Scientist: What surface does this minibinder cover on its target, the broad specificity phosphatase PhoE from Williamsia sterculiae?

Target: MALTLVVVGPTVGDMRVISAARTGPNPALRFGAVHDGIDQRGRADCSRLRASWTPDGHAGRVLCGPETSVVQTAAELGFAAETVPGLRTLDLGDWSDRRPDELEPAVLGSWFADPDATPHRGESVRDFVERLQGLSLPAEVATIVVAKPVAQALRLLADGGDPTGFFAVEVQPLQVLTLDVTS

Starting binder: MIIKYDDEFEDPTIKTAINLVRYLLDDLDDETYFKLTDDDNIYKIYVKEEDGEIYIRIKKKKKKK

Here is the predicted structure of the unmutated complex.
Amino acid sequence: MALTLVVVGPTVGDMRVISAARTGPNPALRFGAVHDGIDQRGRADCSRLRASWTPDGHAGRVLCGPETSVVQTAAELGFAAETVPGLRTLDLGDWSDRRPDELEPAVLGSWFADPDATPHRGESVRDFVERLQGLSLPAEVATIVVAKPVAQALRLLADGGDPTGFFAVEVQPLQVLTLDVTS
Amino acid sequence: MIIKYDDEFEDPTIKTAINLVRYLLDDLDDETYFKLTDDDNIYKIYVKEEDGEIYIRIKKKKKKK
């Protein structure tokens, strides 16, 4: 089921990255639904994942992104996670809380194709990936809980990819990744 | 998430719709849809999940006038 990497002492290497659990039903697709909480299925999935873990006398420090669903995911998994602003998801600027049907399809298409585009006046995909690449986390951090786009970017970076590959990276809700983030 | 699609590859609005589904959708309980409108057409993009796979069906309609 879930593979858990135990980090002991001053060991550099792998970190456990967990994406946020499913949020409530969304009758329309929406960018940046930051206030949405995890739903009942998301809570059940968290309980199931938590129950699959063996006790660990070296559980380690847990950090998380600041989003509502991310904080809730960490809590449901039983972590006392500390929020870190640098682990926040992609800043969508003027697109936050808007639905895709409020935007021009040509502008959206250009955004998907160009990691430097900032049509929303927020964070480009390139800047987002580079922010995460430049983030320094303490060596004792064993687990981070993050929004899906953050997990996508971290997986991209661990695989040696560049920002042009961002939208091709797949991460499911409540996915547990073991990534080498020692760069 | 796996997206299966067998339609026009040359329509940039359809390509955008597929990317939106990939980026925005988590899991689905039921079939849902959204609209996109470009200069010439209105598109309804229907999305459902069946047996762990995402299916996309698109209805494309010319604007009047």
């Amino acid at each position: 089921m879930a593979l858990t990497l135990v980090v002991v002492g001053p060991t550099v290497g792998d970190m456990r990255v967990i994406s946020a659990a499913r949020t409530g039903p969304n009758p329309a697709l929406r960018f940046g639904a930051v206030h949405d909480g995890i739903d009942q299925r998301g809570r059940a999935d968290c309980s199931r994942l938590r129950a699959s873990w063996t006790p660990d006398g070296h559980a380690g420090r847990v950090l998380c992104g600041p989003e509502t669903s991310v904080v809730q995911t960490a809590a449901e998994l039983g972590f006392a996670a500390e929020t870190v602003p640098g682990l926040r998801t992609l800043d969508l600027g003027d697109w936050s809380d808007r639905r895709p049907d409020e935007l021009e399809p040509a502008v959206l298409g250009s955004w998907f194709a160009d990691p430097d585009a900032t049509p929303h006046r927020g964070e480009s995909v390139r800047d987002f990936v580079e922010r995460l690449q430049g983030l320094s986390l303490p060596a004792e951090v064993a687990t981070i809980v993050v929004a899906k786009p953050v997990a996508q970017a971290l997986r991209l970076l661990a695989d040696g990819g560049d920002p042009t590959g961002f939208f091709a990276v797949e991460v499911q809700p409540l996915q547990v990744l073991t990534l080498d983030v020692t760069s | 998430m796996i997206i299966k699609y067998d339609d026009e590859f040359e329509d940039p609005t359809i390509k955008t719709a597929i990317n939106l589904v990939r980026y925005l959708l988590d899991d689905l309980d039921d079939e849902t849809y959204f609209k996109l409108t470009d200069d010439d057409n209105i598109y309804k993009i229907y999305v459902k999940e069946e047996d762990g796979e995402i299916y996309i069906r698109i209805k494309k309609k010319k604007k009047k006038k």

Colleague: It covers a hydrophobic patch that includes target L29, F31, P100, L108, W111 and F112, bordered by the positive R22, R41 and K148. The binder's first helix and second strand lie against the patch, and the acidic loop between them meets the charges. All structures and binding changes here come from computation, not measurement.

Scientist: How does the mutant T16W/Y23N/D29K compare with the start?

Colleague: It underperforms badly in silico, with no reliable placement on the target. Binder Y23 originally rests against target F31, W111, F112 and F167, and asparagine offers far less surface. Tryptophan may also crowd the helix face, while D29K reverses a charge paired with target R22.

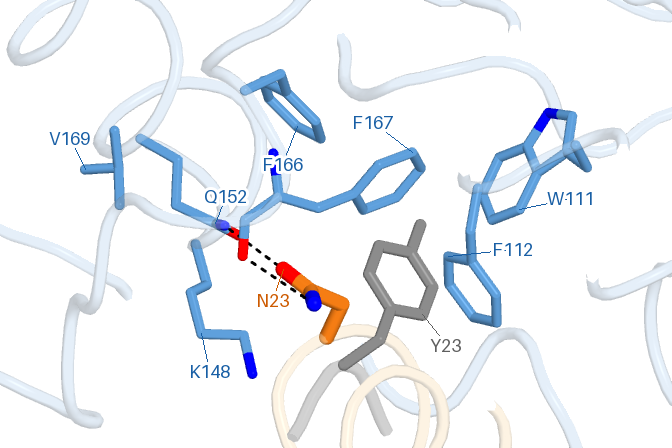
Y23N near target W111, F112 and F167, with the old side chain gray, the new one orange and target residues blue. In every panel, a dashed line is a polar contact in that particular model; only those that persist from model to model count as bonds in the text.

Scientist: What about Y23D/F34L?

Colleague: A large predicted loss, again without a dependable pose. Aspartate would put a charge among the target's aromatic rings, and leucine replaces the binder ring that leans on target L29. Either could contribute.

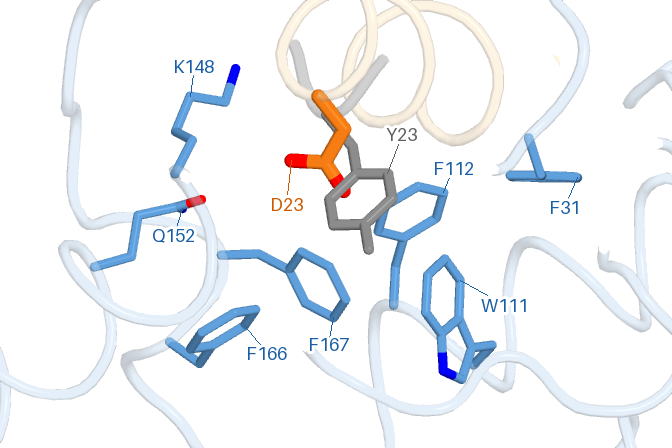
Y23D with target F31, W111, F112 and F167.

Scientist: And M1F/Y23F/L36E?

Colleague: Computed binding drops sharply, and the pose is uncertain. Binder position 23 keeps its ring, so the missing hydroxyl might matter. But L36E also puts a charge where leucine touches target P105, and M1F changes a residue grazing target E170 and Q172, so the cause stays open.

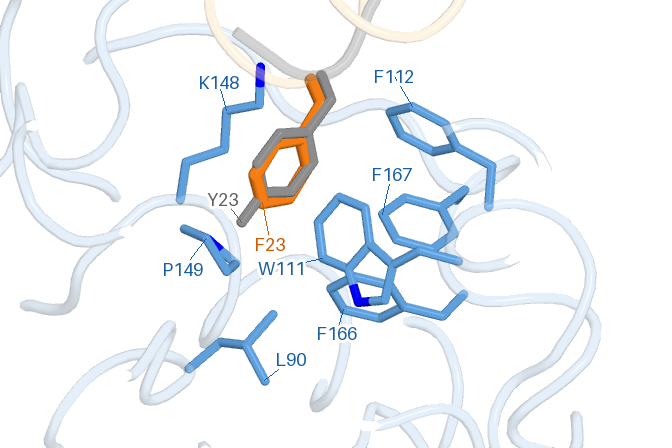
Y23F with target W111, F112, K148 and F167.

Scientist: What does E10G/N19P/E50K do?

Colleague: It brings a large predicted loss. Binder positions 10 and 50 have no lasting target contact before or after, and proline at 19 touches target F112 as asparagine does. Proline cannot donate a backbone hydrogen bond, however, so it may distort the helix. Nearby, binder T16 loses target G109.

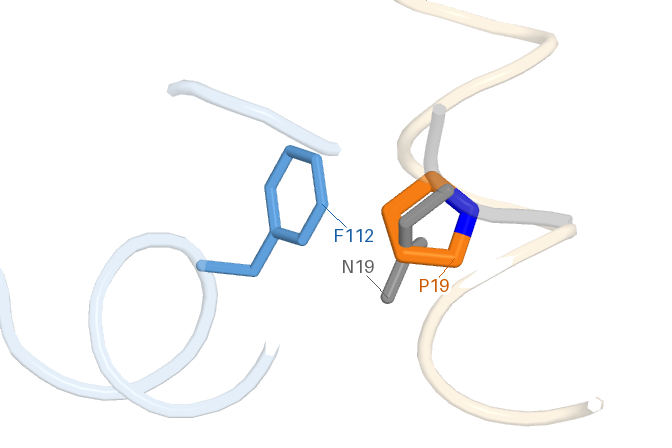
N19P beside target F112.

Scientist: How does T16A/R22V/Y23M fare?

Colleague: It underperforms by a wide margin in silico and has no trustworthy pose. Alanine shrinks a binder residue touching target L108, G109 and F112, and valine replaces an arginine that only brushes the target. Methionine is hydrophobic but lacks tyrosine's flat ring. Losing binder Y23 is common to every mutant without a clear pose, though it never changes alone.

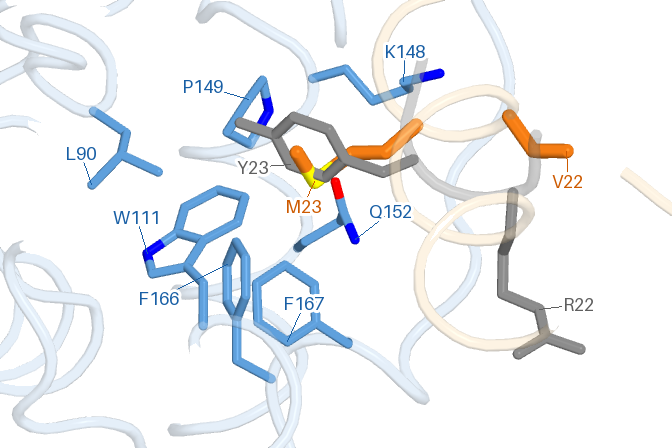
Y23M and R22V with target W111, K148 and F167.

Scientist: What happens with K4V/L24F/D27Q?

Colleague: Computed binding goes up, and this becomes the running best. Binder F24 keeps leucine's contacts with target L29 and F31 and reaches R30 instead of P100, so the broader ring may suit this patch. Binder Q27 trades a salt bridge with target R41 for hydrogen bonds to N26, and binder D29 loses its bridge to target R22. Position 4 stays off the interface. No single mutation can take the credit.

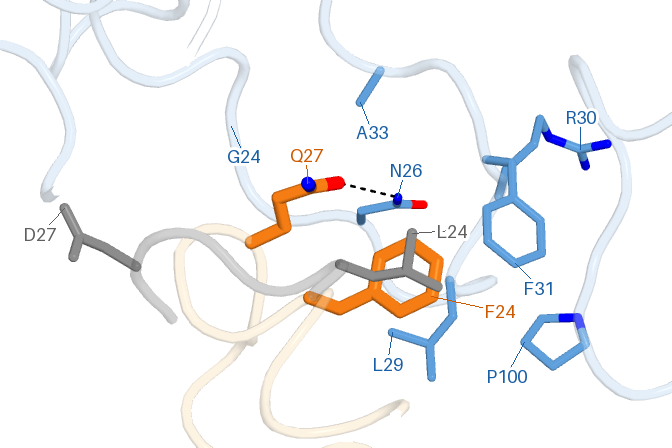
L24F and D27Q with target N26, L29, R30 and F31.

Scientist: On that background, what about F24Y/L28I/K35Q?

Colleague: The predicted loss is large. Binder Y24 touches the same target L29, R30 and F31, I28 loses leucine's faint contacts, and position 35 still only skims target D101. The contacts explain little, though burying a hydroxyl or branching the loop residue could be costly.

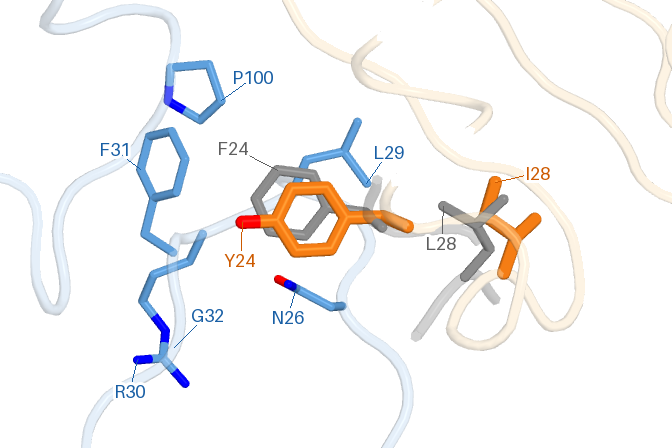
F24Y and L28I with target N26, L29, R30 and F31.

Scientist: And K35E/K48R?

Colleague: It outperforms the running best in silico and replaces it, carrying K4V/L24F/D27Q along. Binder position 35 still only grazes target D101, and 48 has no stable contact, so the effect looks indirect. Elsewhere, binder R22 settles against target A168 and E170 and binder F24 reaches P100, while binder D26 loses its salt bridge to K148.

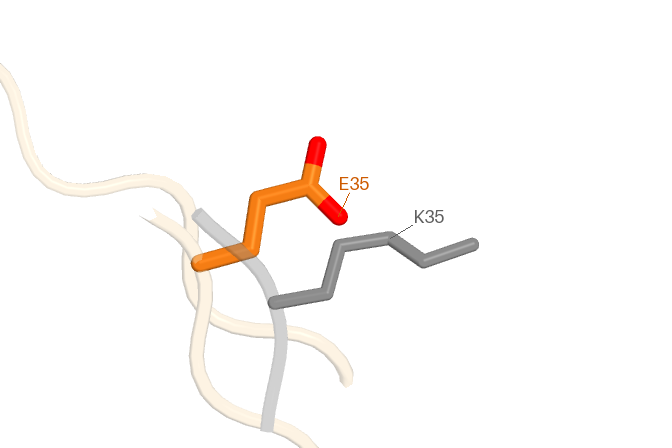
K35E, with no target residue close enough to be drawn.

Scientist: How does T32A/I56V compare?

Colleague: Computed binding goes down. Binder T32 rests on target L29, and alanine no longer reaches it, while position 56 is off the interface either way. Binder R22 also leaves target A168 and E170 as D26 regains its bridge to K148. Threonine may help hold the strand in place.

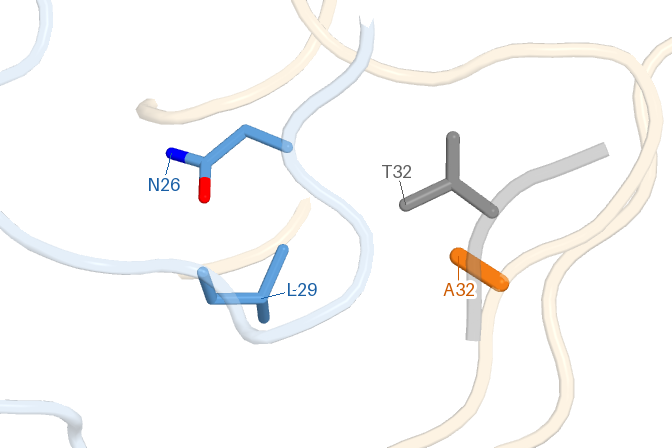
T32A near target N26 and L29.

Scientist: What about T16V/R22D/K59E?

Colleague: Predicted binding is essentially unchanged, so the running best stays. Valine, about threonine's size, keeps target L108 but loses F112. Binder position 22 switches from a salt bridge with target E170 to one with K148, which may compensate. Position 59 makes no persistent contact.

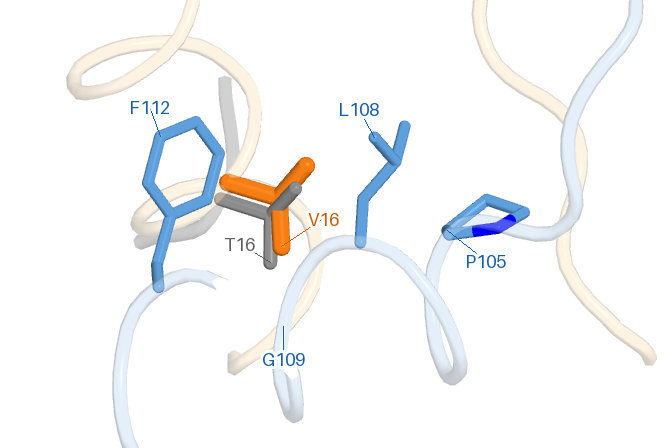
T16V with target P105, L108, G109 and F112.

Scientist: And N19P/R22K?

Colleague: It underperforms heavily in silico. Binder K22 keeps the salt bridge to target E170 but loses arginine's packing there and on A168. Proline still touches target F112, yet binder Y23, a turn along, loses F167. That fits a disturbed helix, although lysine may share the blame.

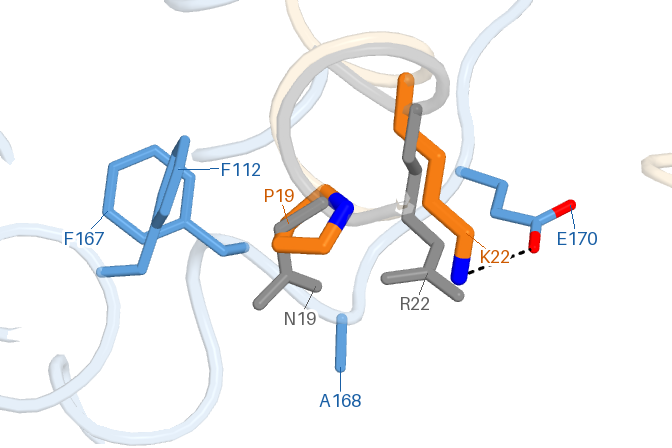
R22K and N19P with target F112, F167, A168 and E170.

Scientist: What does T16V/E49K give?

Colleague: There is no appreciable predicted gain or loss. Binder V16 again holds target L108 without F112. Binder E49 pairs with target R41 in the running best, whereas lysine only brushes Q172, so that salt bridge seems dispensable here.

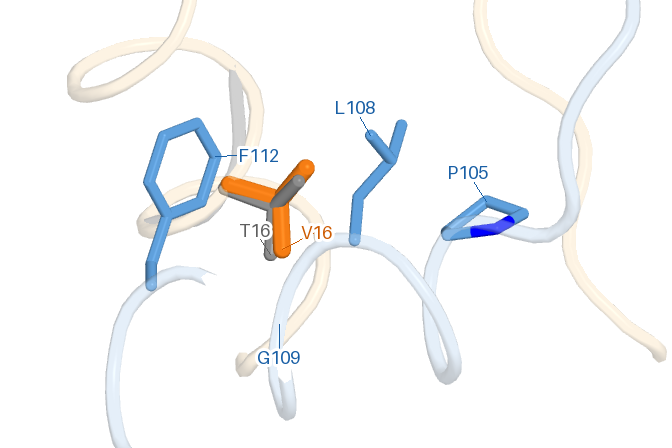
T16V beside target L108 and F112.

Scientist: How about D30K/T32A?

Colleague: This mutant shows a predicted loss. Binder D30 forms a salt bridge with target R41, which a positive lysine cannot. Binder A32 touches target P27 instead of L29. The wider contact shifts match those of T32A/I56V, which points toward T32A and leaves the cost of D30K unclear.

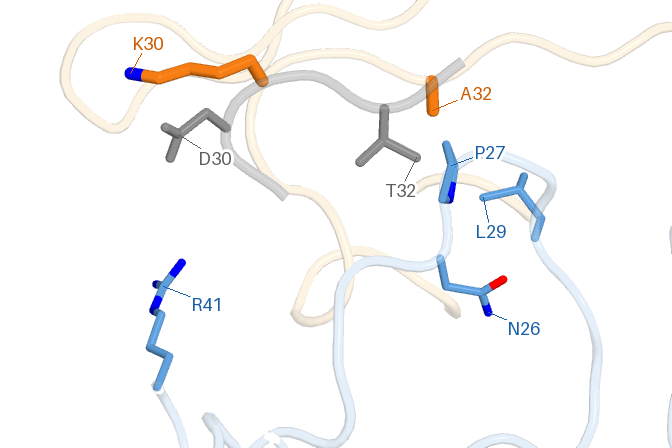
T32A and D30K with target P27, L29 and R41.

Scientist: And N19P/L28I?

Colleague: Computed binding falls. Binder I28 keeps leucine's backbone hydrogen bond to target R22 and adds contact with L29, and binder P19 still meets F112. However, the salt bridges from binder R22 to target E170 and binder D29 to target R22 disappear. Every mutant with this proline underperforms in silico, making helix strain a plausible cause.

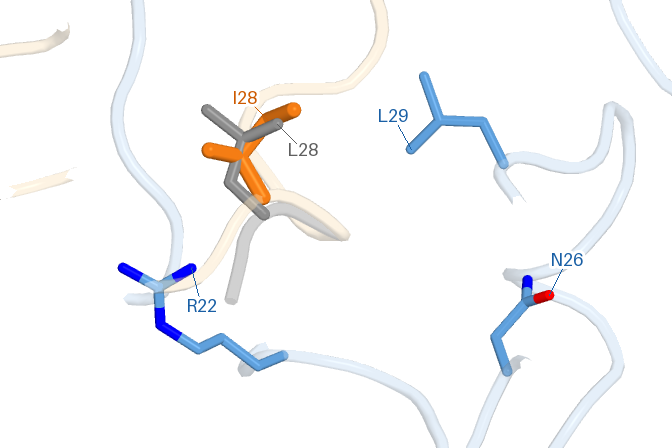
L28I with target R22, N26 and L29.

Scientist: What happens with F24G/L25R?

Colleague: A large predicted loss. Binder F24 spans target L29, R30, F31 and P100, while glycine keeps only a trace of contact with L29 and favors helices poorly. Arginine at 25 turns leucine's glancing contacts into a salt bridge with target E170, which apparently cannot make up for the ring.

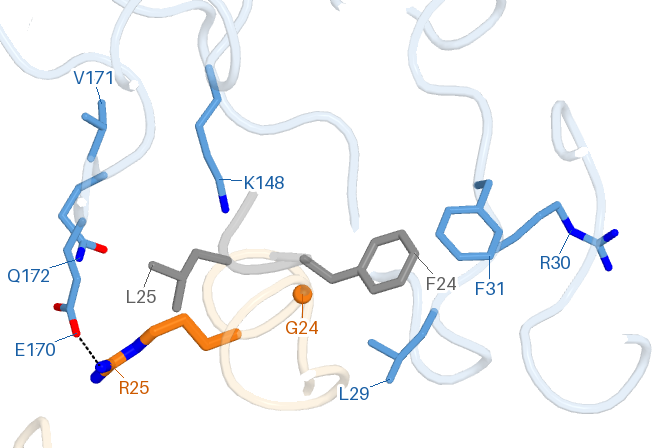
F24G and L25R with target L29, R30, F31 and E170.

Scientist: And R22K/L36A?

Colleague: Computed binding goes down steeply. Binder K22 loses target A168 and E170, making a backbone hydrogen bond to K148 instead, and A36 falls short of target P100, which leucine covers. Binder T13 and Y23 also lose P105 and F167, respectively. Both mutations plausibly loosen the fit.

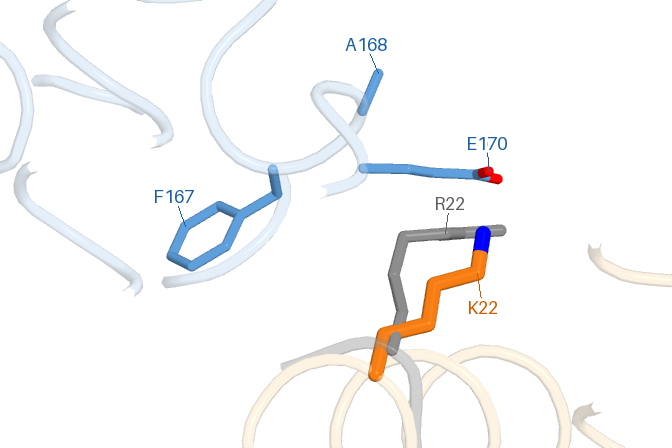
R22K near target F167, A168 and E170.

Scientist: Which design comes out best overall?

Colleague: The one carrying K4V/L24F/D27Q/K35E/K48R. It outperforms the start in silico, and its interface is confidently predicted.

Final binder: MIIVYDDEFEDPTIKTAINLVRYFLDQLDDETYFELTDDDNIYKIYVREEDGEIYIRIKKKKKKK

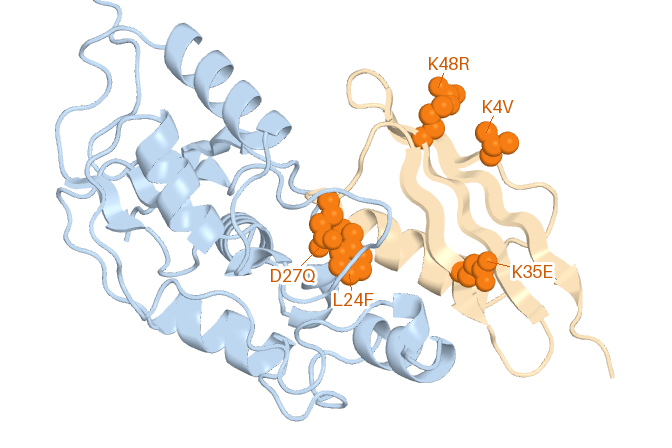
The whole final complex, with the target pale blue, the binder pale orange and side chains that differ from the start as orange spheres.

Scientist: So what does this target want from a binder?

Colleague: The predictions favor an unbroken helix with a hydrophobic face: binder Y23 against target F31, W111 and F167, F24 across L29, R30, F31 and P100, and L20 on P100, L108 and F112. Threonine or valine suits binder position 16. On the strand, binder T32 and F34 cover target L29, and L36 covers P100.

At the rim, the favored design has glutamine at 27 and points binder D29 and D30 toward target R22 and R41. Binder position 22 accepts arginine or aspartate, while both lysine mutants do poorly in silico. The predictions argue against proline at 19, replacing Y23, glycine or tyrosine at 24, isoleucine at 28, and alanine at 32 or 36. Since the mutations always come in groups, each of these preferences remains an inference.